The target is a bacterial papain cysteine protease protein.

Target sequence: MAQHLNQMKGCLASGYPFIIGFAVYESFESKKVAETGHAPMPAHAEKMLGGHCVLVVGYDDAHQRFILRNSWGVAWGMEGYFTLPYGYLMDPNLSSDFWTIRLVAA

Starting nanobody, numbered sequentially along the chain: QVQLQESGGGLVQPGGSLRLSCAASGFIEDIIAMRWYRQAPGEEREFVAFIFIAVGITNYADSVKGRFTISRDNGKNTLYLQMNSLKPEDTAVYFCVAQSLDSPNSWGQGTQVTVSS

A model of the two together, with the target as the first chain:
């Protein structure tokens, strides 16, 4: 899947969540993000801590953020969810490895 | 800057139902998610239910799954909690909470729910 905002939103609006890898910087692992689920764009001086795979499940155009499901338990973030700015998923230096999950009817 | 007003609490028998409402006013465009919390006498407050405003994704405490449903009214700034199969353990003051992107959470004053024979 290309890193185009309209394509990502169209995929989600059609009911297809997708997986991404994103670059985790120091601010993502802050107490504020753990408590609020509101992850910022990384600041100029931040160190990259590694990559992390997460599920993109929705978007909020009013706040210009994607909604994502983390795997760090329900006590982390917004009941296990968090948000990233649209710019995080649009920057190939900050996110990659997009693919969709399709459910096969039993 | 966001004001929340709960209503719909009261006395109900075990197995009964109640629907709580939370009316939001003020600067509501900043709200990204809403929750219900509850607090019984002498206990810490407890998470009950959560909803993302833009996309309707929900989550519930294990103790209420299958019995409680969080929802919101289209075009009206009202959050609901439908409570079914009520138990004495559900007795508490229930609080509506709004989470904004860049502001501290806003809390309502609470509404009392009492489940008793």

Every structure here, and every gain, loss or tie in binding, is a computed estimate rather than a measurement.

## Round 1: position 33

Swapping Ala33→Ser in the binder's CDR1 makes predicted binding weaker. Both side chains only graze target Met78, so the contacts don't explain the drop. The starting nanobody remains the parent sequence, the best design so far on which each round builds.

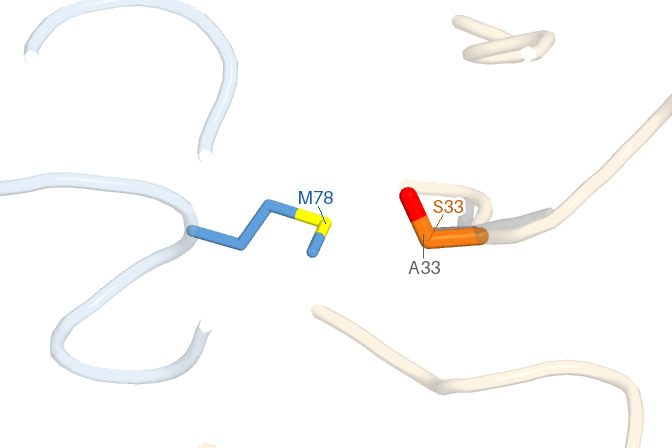
Ala33→Ser beside target Met78, with the old side chain in gray, the new one in orange and the target in blue. Throughout, dashed lines are the polar contacts of just the one model drawn; a bond that most other predictions lack is treated as absent in the text.

## Round 2: positions 35, 99 and 103

With Arg35→Tyr/Gln99→Asn/Ser103→Gly, the modelled interaction gets stronger. In CDR1, position 35 trades a salt bridge with target Glu79 for aromatic packing against target Met78. In CDR3, the shorter Asn99 keeps glutamine's hydrogen bonds to target His38 and the Thr36 backbone, while Gly103 just brushes Thr36. Elsewhere, binder Phe50 shifts from Met78 to target Tyr81, and binder Asp30 loses its backbone hydrogen bond to target His63.

An aromatic ring is a natural partner for methionine, but no single swap can take the credit. All three enter the parent sequence.

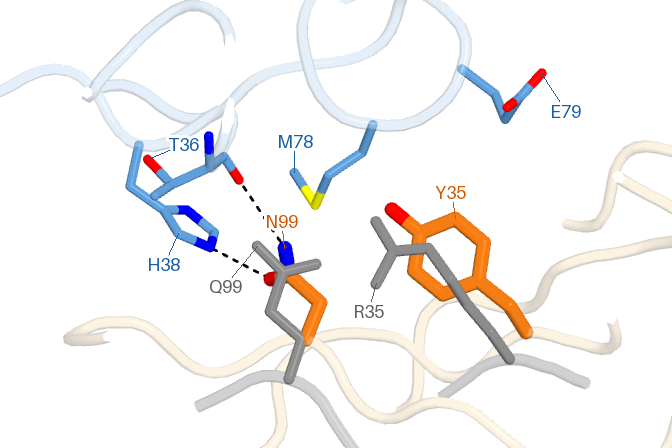
Gln99→Asn and Arg35→Tyr with target Thr36, His38, Met78 and Glu79.

## Round 3: positions 101 and 103

Leu101→Phe/Gly103→Asn, both in CDR3, sends computed binding sharply down. Phe101 lies against target His38 and Arg65 as leucine did, but Asn103 finds no stable partner, and binder Ser100 loses its backbone hydrogen bond to His38. The bulkier ring or the loss of glycine's flexibility may displace the loop. Neither swap is kept.

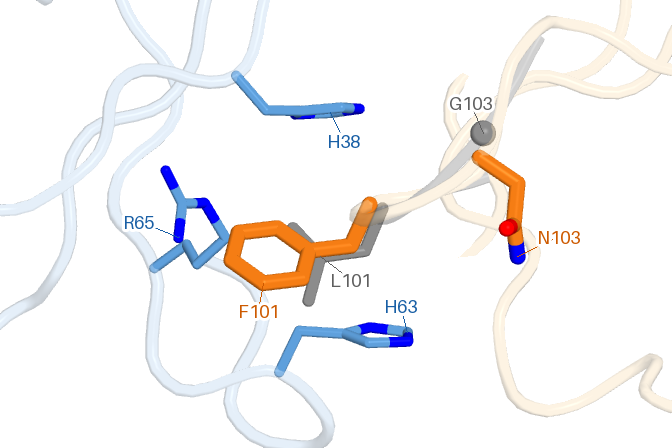
Leu101→Phe/Gly103→Asn near target His38, His63 and Arg65.

## Round 4: position 99

Predicted binding is much weaker after Asn99→Gly. The asparagine hydrogen-bonds to target Thr36 and His38 and rests against His38 and Met78; glycine holds none of these contacts. Neighboring binder Ser100 also loses its bond to His38. Since this swap comes alone, it is good evidence that the side chain matters, probably by anchoring CDR3. Asn99 stays.

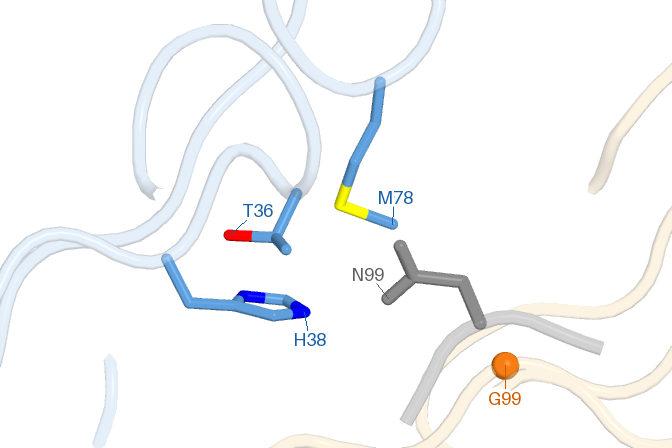
Asn99→Gly with target Thr36, His38 and Met78.

## Round 5: positions 32 and 100

Ile32→Asn/Ser100→Tyr makes the modelled interaction far weaker. In CDR1, Ile32 sits against target His38 and His63, whereas the polar asparagine only skims that surface. Tyr100 lacks serine's backbone hydrogen bond to His38. The disturbance spreads, with binder Asn99 letting go of target Thr36 and Met78. New contacts elsewhere, including binder Phe50 on Met78, apparently cannot compensate, and the parent sequence stands.

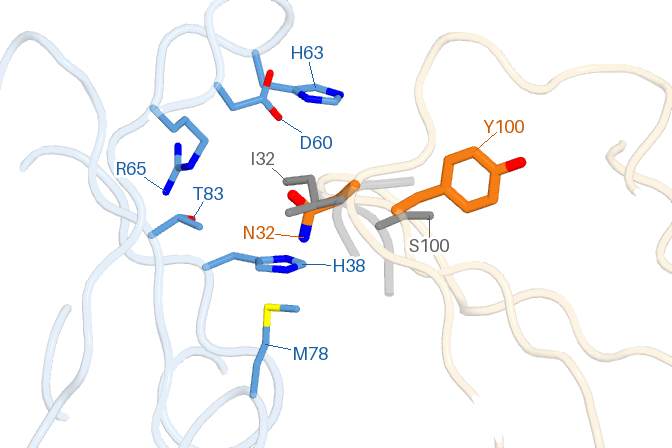
Ile32→Asn/Ser100→Tyr among target His38, Asp60, His63 and Met78.

## Round 6: positions 52, 100 and 101

Computed binding goes down steeply with Phe52→Tyr/Ser100→Leu/Leu101→Thr. In CDR2, Tyr52 gains a hydrogen bond to target Asp60 but leaves target Tyr81, and binder Ile57 comes off target Val57. Leu100 retains the backbone bond to target His38, while the smaller Thr101 meets target His63 instead of His38 and Arg65. Lost nonpolar packing may outweigh the added hydrogen bond. The set is dropped.

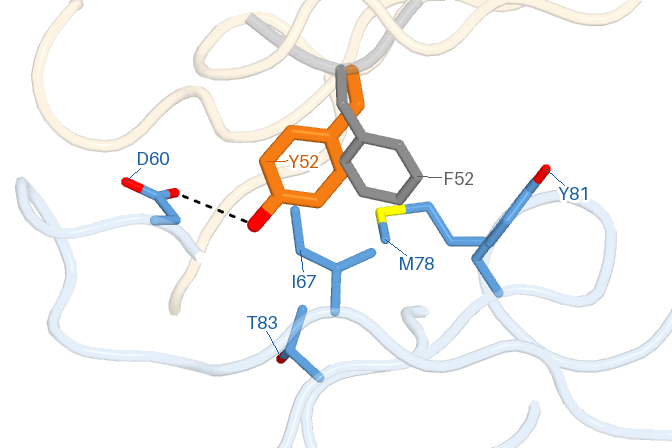
Phe52→Tyr with target Asp60, Ile67, Met78, Tyr81 and Thr83.

## Round 7: positions 35 and 54

After Tyr35→Thr/Ala54→Leu, predicted binding is far weaker, and both swaps are discarded. In the parent sequence, Tyr35 leans on target Met78 and CDR2's Ala54 on target Asp60. The variant cannot be placed reliably, so its contacts are unknown. Threonine may be too short to reach Met78, or leucine too bulky beside the charged Asp60.

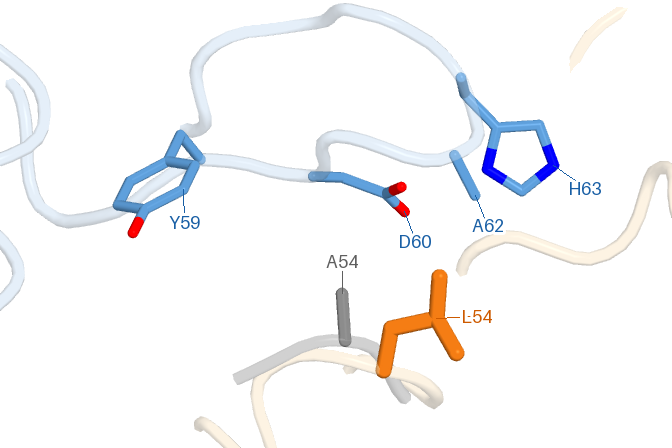
Ala54→Leu near target Tyr59, Asp60, Ala62 and His63.

## Round 8: position 52

With Phe52→Ile alone, computed binding goes up. Isoleucine touches the same target residues as the ring did: Ile67 and Tyr81 on the strands, and Met78 in a loop. The new contacts appear in CDR1, where binder Ile32 and Ala33 settle onto Met78 and Tyr35 reaches target Glu79. A smaller side chain that is still hydrophobic plausibly lets the neighboring loop sit closer. Ile52 joins the parent sequence.

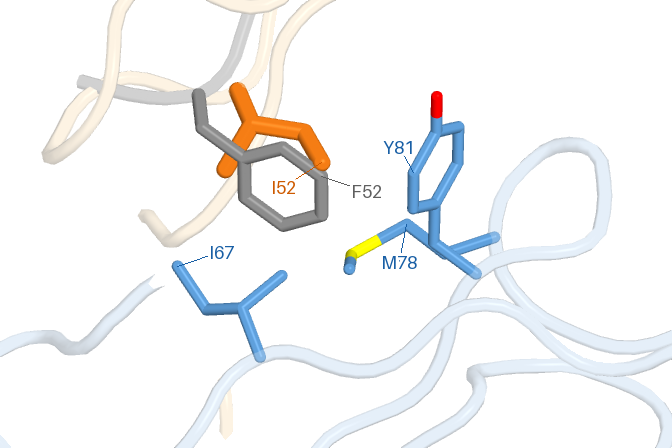
Phe52→Ile against target Ile67, Met78 and Tyr81.

## Round 9: positions 35, 55 and 99

The modelled interaction gets much weaker with Tyr35→Arg/Val55→Thr/Asn99→Arg. Arg35 restores the salt bridge to target Glu79, and Thr55 keeps valine's contacts with target Gly58 and Ile67. Arg99 hydrogen-bonds to the target backbone at Glu35 and Thr36 but abandons His38, while binder Ile32 loses target His63 and Met78. Losing His38 is a reasonable suspect given round 4, though it is not isolated here. Nothing carries forward.

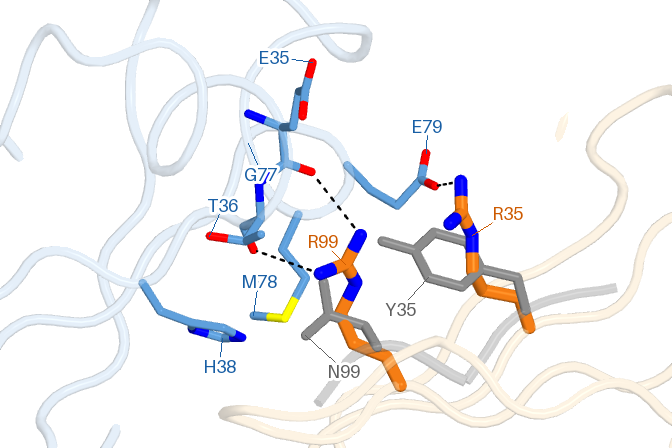
Asn99→Arg and Tyr35→Arg with target Glu35, Thr36, His38, Met78 and Glu79.

## Round 10: positions 33 and 100

Ala33→Ser/Ser100→Gly gives stronger predicted binding. Ser33 touches target Met78 more lightly than alanine, and Gly100 keeps the backbone hydrogen bond to target His38, which needs no side chain. Binder Tyr35 picks up Met78 and binder Asn59 hydrogen-bonds to target Glu79, although Ile52 and Val55 in CDR2 lose some packing.

Ser33 alone was unfavorable in round 1, so either glycine drives the gain or serine behaves differently in these new surroundings. Both pass into the parent sequence.

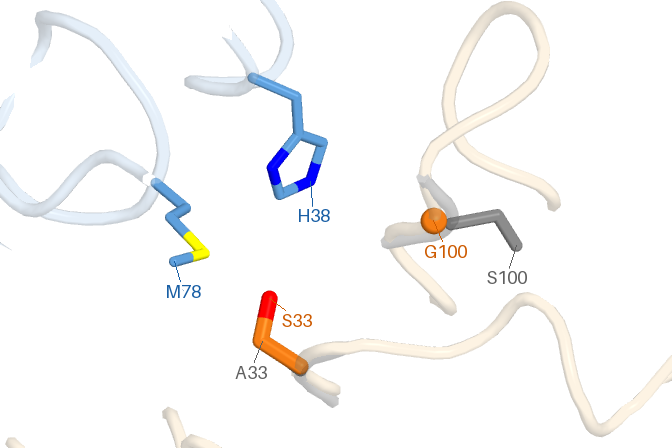
Ser100→Gly and Ala33→Ser beside target His38 and Met78.

## Round 11: positions 31 and 101

Computed binding goes down with Ile31→Gln/Leu101→Tyr. Position 31 in CDR1 hardly reaches target His63 either way. Tyr101 keeps target His38 and Arg65 but loses leucine's contact with His63, and binder Asn99 slips off target Met78. As in round 3, an aromatic ring may fit here less well than leucine, but both rounds include another swap. The parent sequence is unchanged.

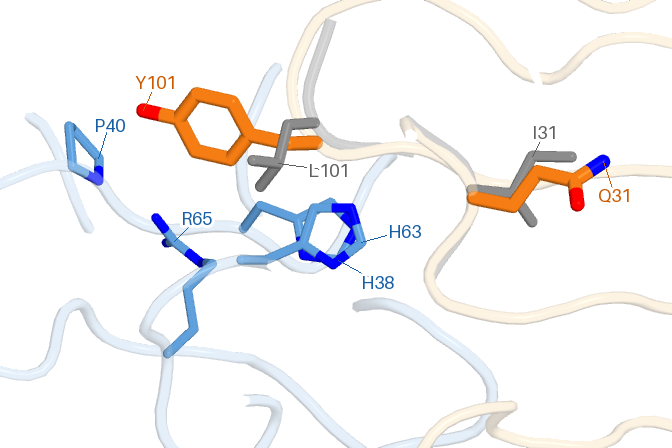
Leu101→Tyr and Ile31→Gln with target His38, Pro40, His63 and Arg65.

## Round 12: position 100

Gly100→Leu leaves predicted binding about the same. Leucine only brushes target Thr36 and His38, and the backbone hydrogen bond to His38 disappears. Meanwhile binder Tyr35 gains one to the backbone of target Glu79, which may offset the loss. Position 100 can evidently accommodate a larger side chain, but with no clear gain, glycine stays.

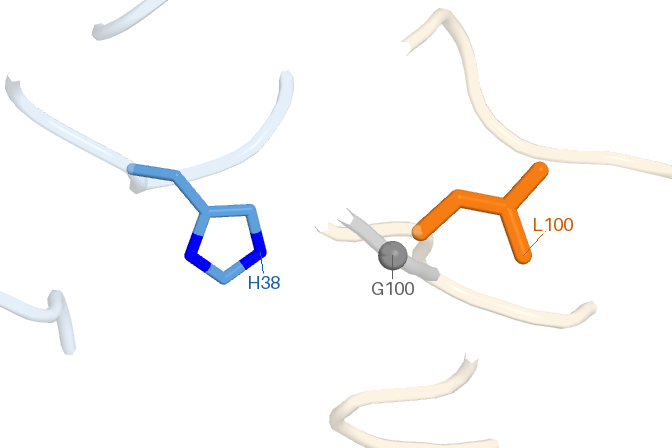
Gly100→Leu next to target His38.

## Round 13: positions 30, 32 and 59

With Asp30→Asn/Ile32→His/Asn59→Leu, the modelled interaction gets far weaker, and the set is rejected. No dependable placement emerges, leaving only the old contacts as clues. Binder Asp30 is peripheral, but Ile32 nestles among target His38, His63 and Met78, and Asn59 hydrogen-bonds to target Glu79. Histidine may fit poorly in isoleucine's place, and a leucine side chain cannot make that bond.

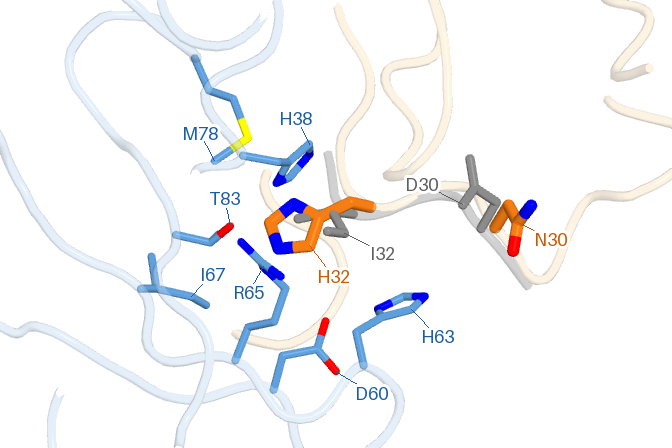
Ile32→His and Asp30→Asn near target His38, Asp60, His63 and Met78.

## Round 14: positions 32, 50 and 55

Ile32→Asn/Phe50→Arg/Val55→Tyr brings computed binding a long way down, and the variant's position on the target is uncertain. In the parent sequence, Ile32 contacts target His38, His63 and Met78, Phe50 covers target Met78, Glu79 and Tyr81, and Val55 meets target Ile67. Polar, charged or oversized replacements probably disrupt this largely hydrophobic packing. None is retained.

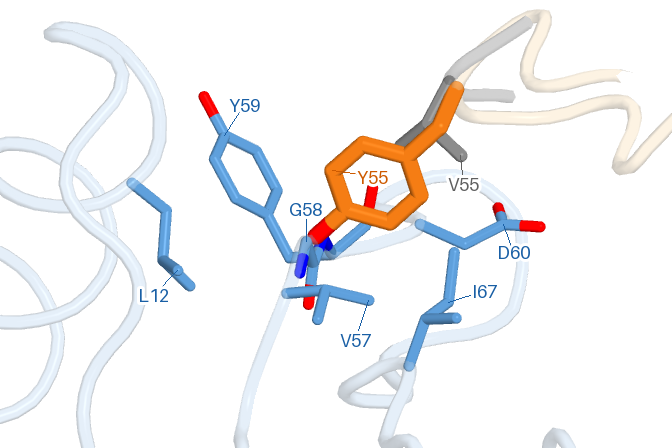
Val55→Tyr, with the variant laid onto the earlier design's pose, near target Val57, Gly58, Tyr59, Asp60 and Ile67.

## Round 15: positions 29, 35 and 50

Predicted binding is weaker for Glu29→Arg/Tyr35→Asn/Phe50→Met. Despite the charge reversal, position 29 keeps its backbone hydrogen bond to target His63, and Met50 covers the same residues as phenylalanine. The clearest change is at Asn35, which loses tyrosine's hold on target Met78 and Glu79; binder Asn59 also loses its bond to Glu79. That gap is a likely cause, and the parent sequence stays as it is.

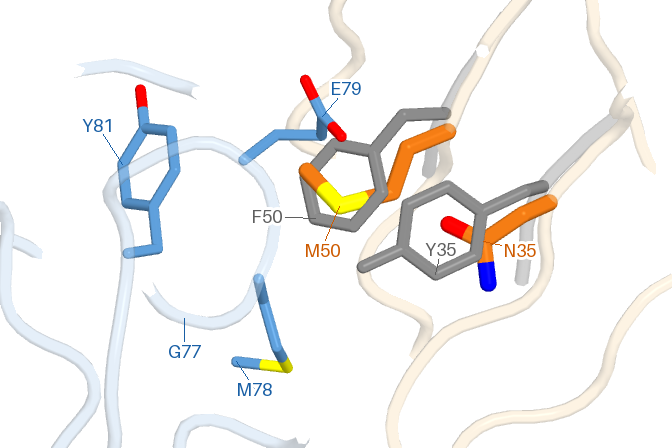
Phe50→Met and Tyr35→Asn with target Gly77, Met78, Glu79 and Tyr81.

## Round 16: positions 29 and 55

Glu29→Ser/Val55→Thr leaves the modelled interaction essentially unchanged. Ser29 still bonds to target His63 through the backbone, which may be why its side chain matters little. Threonine resembles valine in shape but is more polar, and it touches target Ile67 only lightly, at no evident net cost. Neither swap is adopted.

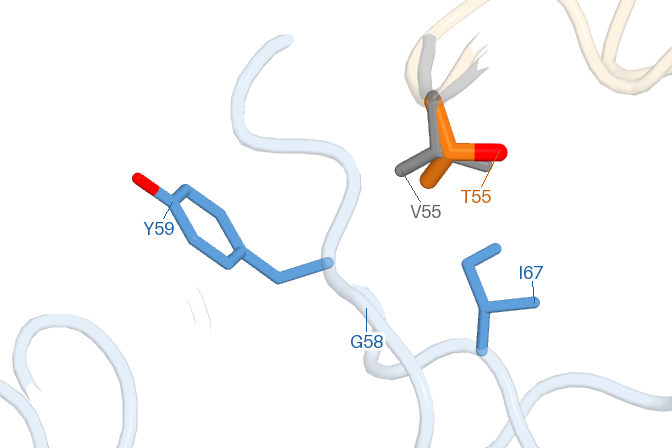
Val55→Thr beside target Gly58, Tyr59 and Ile67.

## Round 17: positions 33 and 35

With Ser33→Ala/Tyr35→Arg, which restores two starting residues, computed binding goes down. Position 33 only grazes target Met78 in either form. Arg35 regains the salt bridge to target Glu79 but gives up Met78, and binder Asn59 loses its hydrogen bond to Glu79. Although binder Ile52 returns to Met78, tyrosine's packing seems worth more than the charge pair, in keeping with round 2. The swaps are not kept.

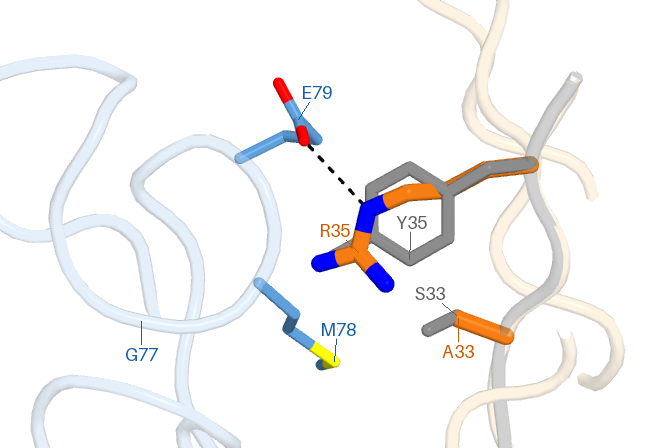
Tyr35→Arg and Ser33→Ala with target Gly77, Met78 and Glu79.

## The overall best design

The best design is the parent sequence from round 10, carrying Ala33→Ser/Arg35→Tyr/Phe52→Ile/Gln99→Asn/Ser100→Gly/Ser103→Gly. Its predicted binding is far stronger than the starting nanobody's, and its interface is modelled with confidence.

Final sequence: QVQLQESGGGLVQPGGSLRLSCAASGFIEDIISMYWYRQAPGEEREFVAFIIIAVGITNYADSVKGRFTISRDNGKNTLYLQMNSLKPEDTAVYFCVANGLDGPNSWGQGTQVTVSS

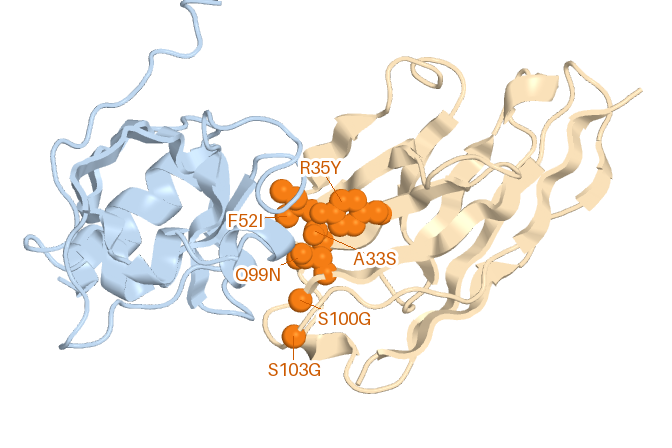
The whole final complex, with the target in pale blue, the binder in pale orange and the side chains that differ from the start as orange spheres.

## What the target wants

The predictions favor hydrophobic cover over target Ile67, Met78 and Tyr81, supplied by binder Phe50, Ile52, Val55 and Ile57. At 52, compact isoleucine does better than phenylalanine. Against the target's Met78–Glu79 loop, they favor designs with tyrosine at binder position 35 and a hydrogen-bond donor such as Asn59, though neither was tested alone.

Around target His38 and His63, they favor a short amide at binder position 99, flanked by aliphatic Ile32 and Leu101. Binder positions 29 and 100 interact through the backbone and tolerate some variety, and 55 appears to accept threonine.

The clearest thing to avoid is removing the Asn99 side chain. The combined swaps also argue against polar residues at binder position 32, aromatic rings at 101, short side chains at 35, and giving up packing to gain a salt bridge or hydrogen bond.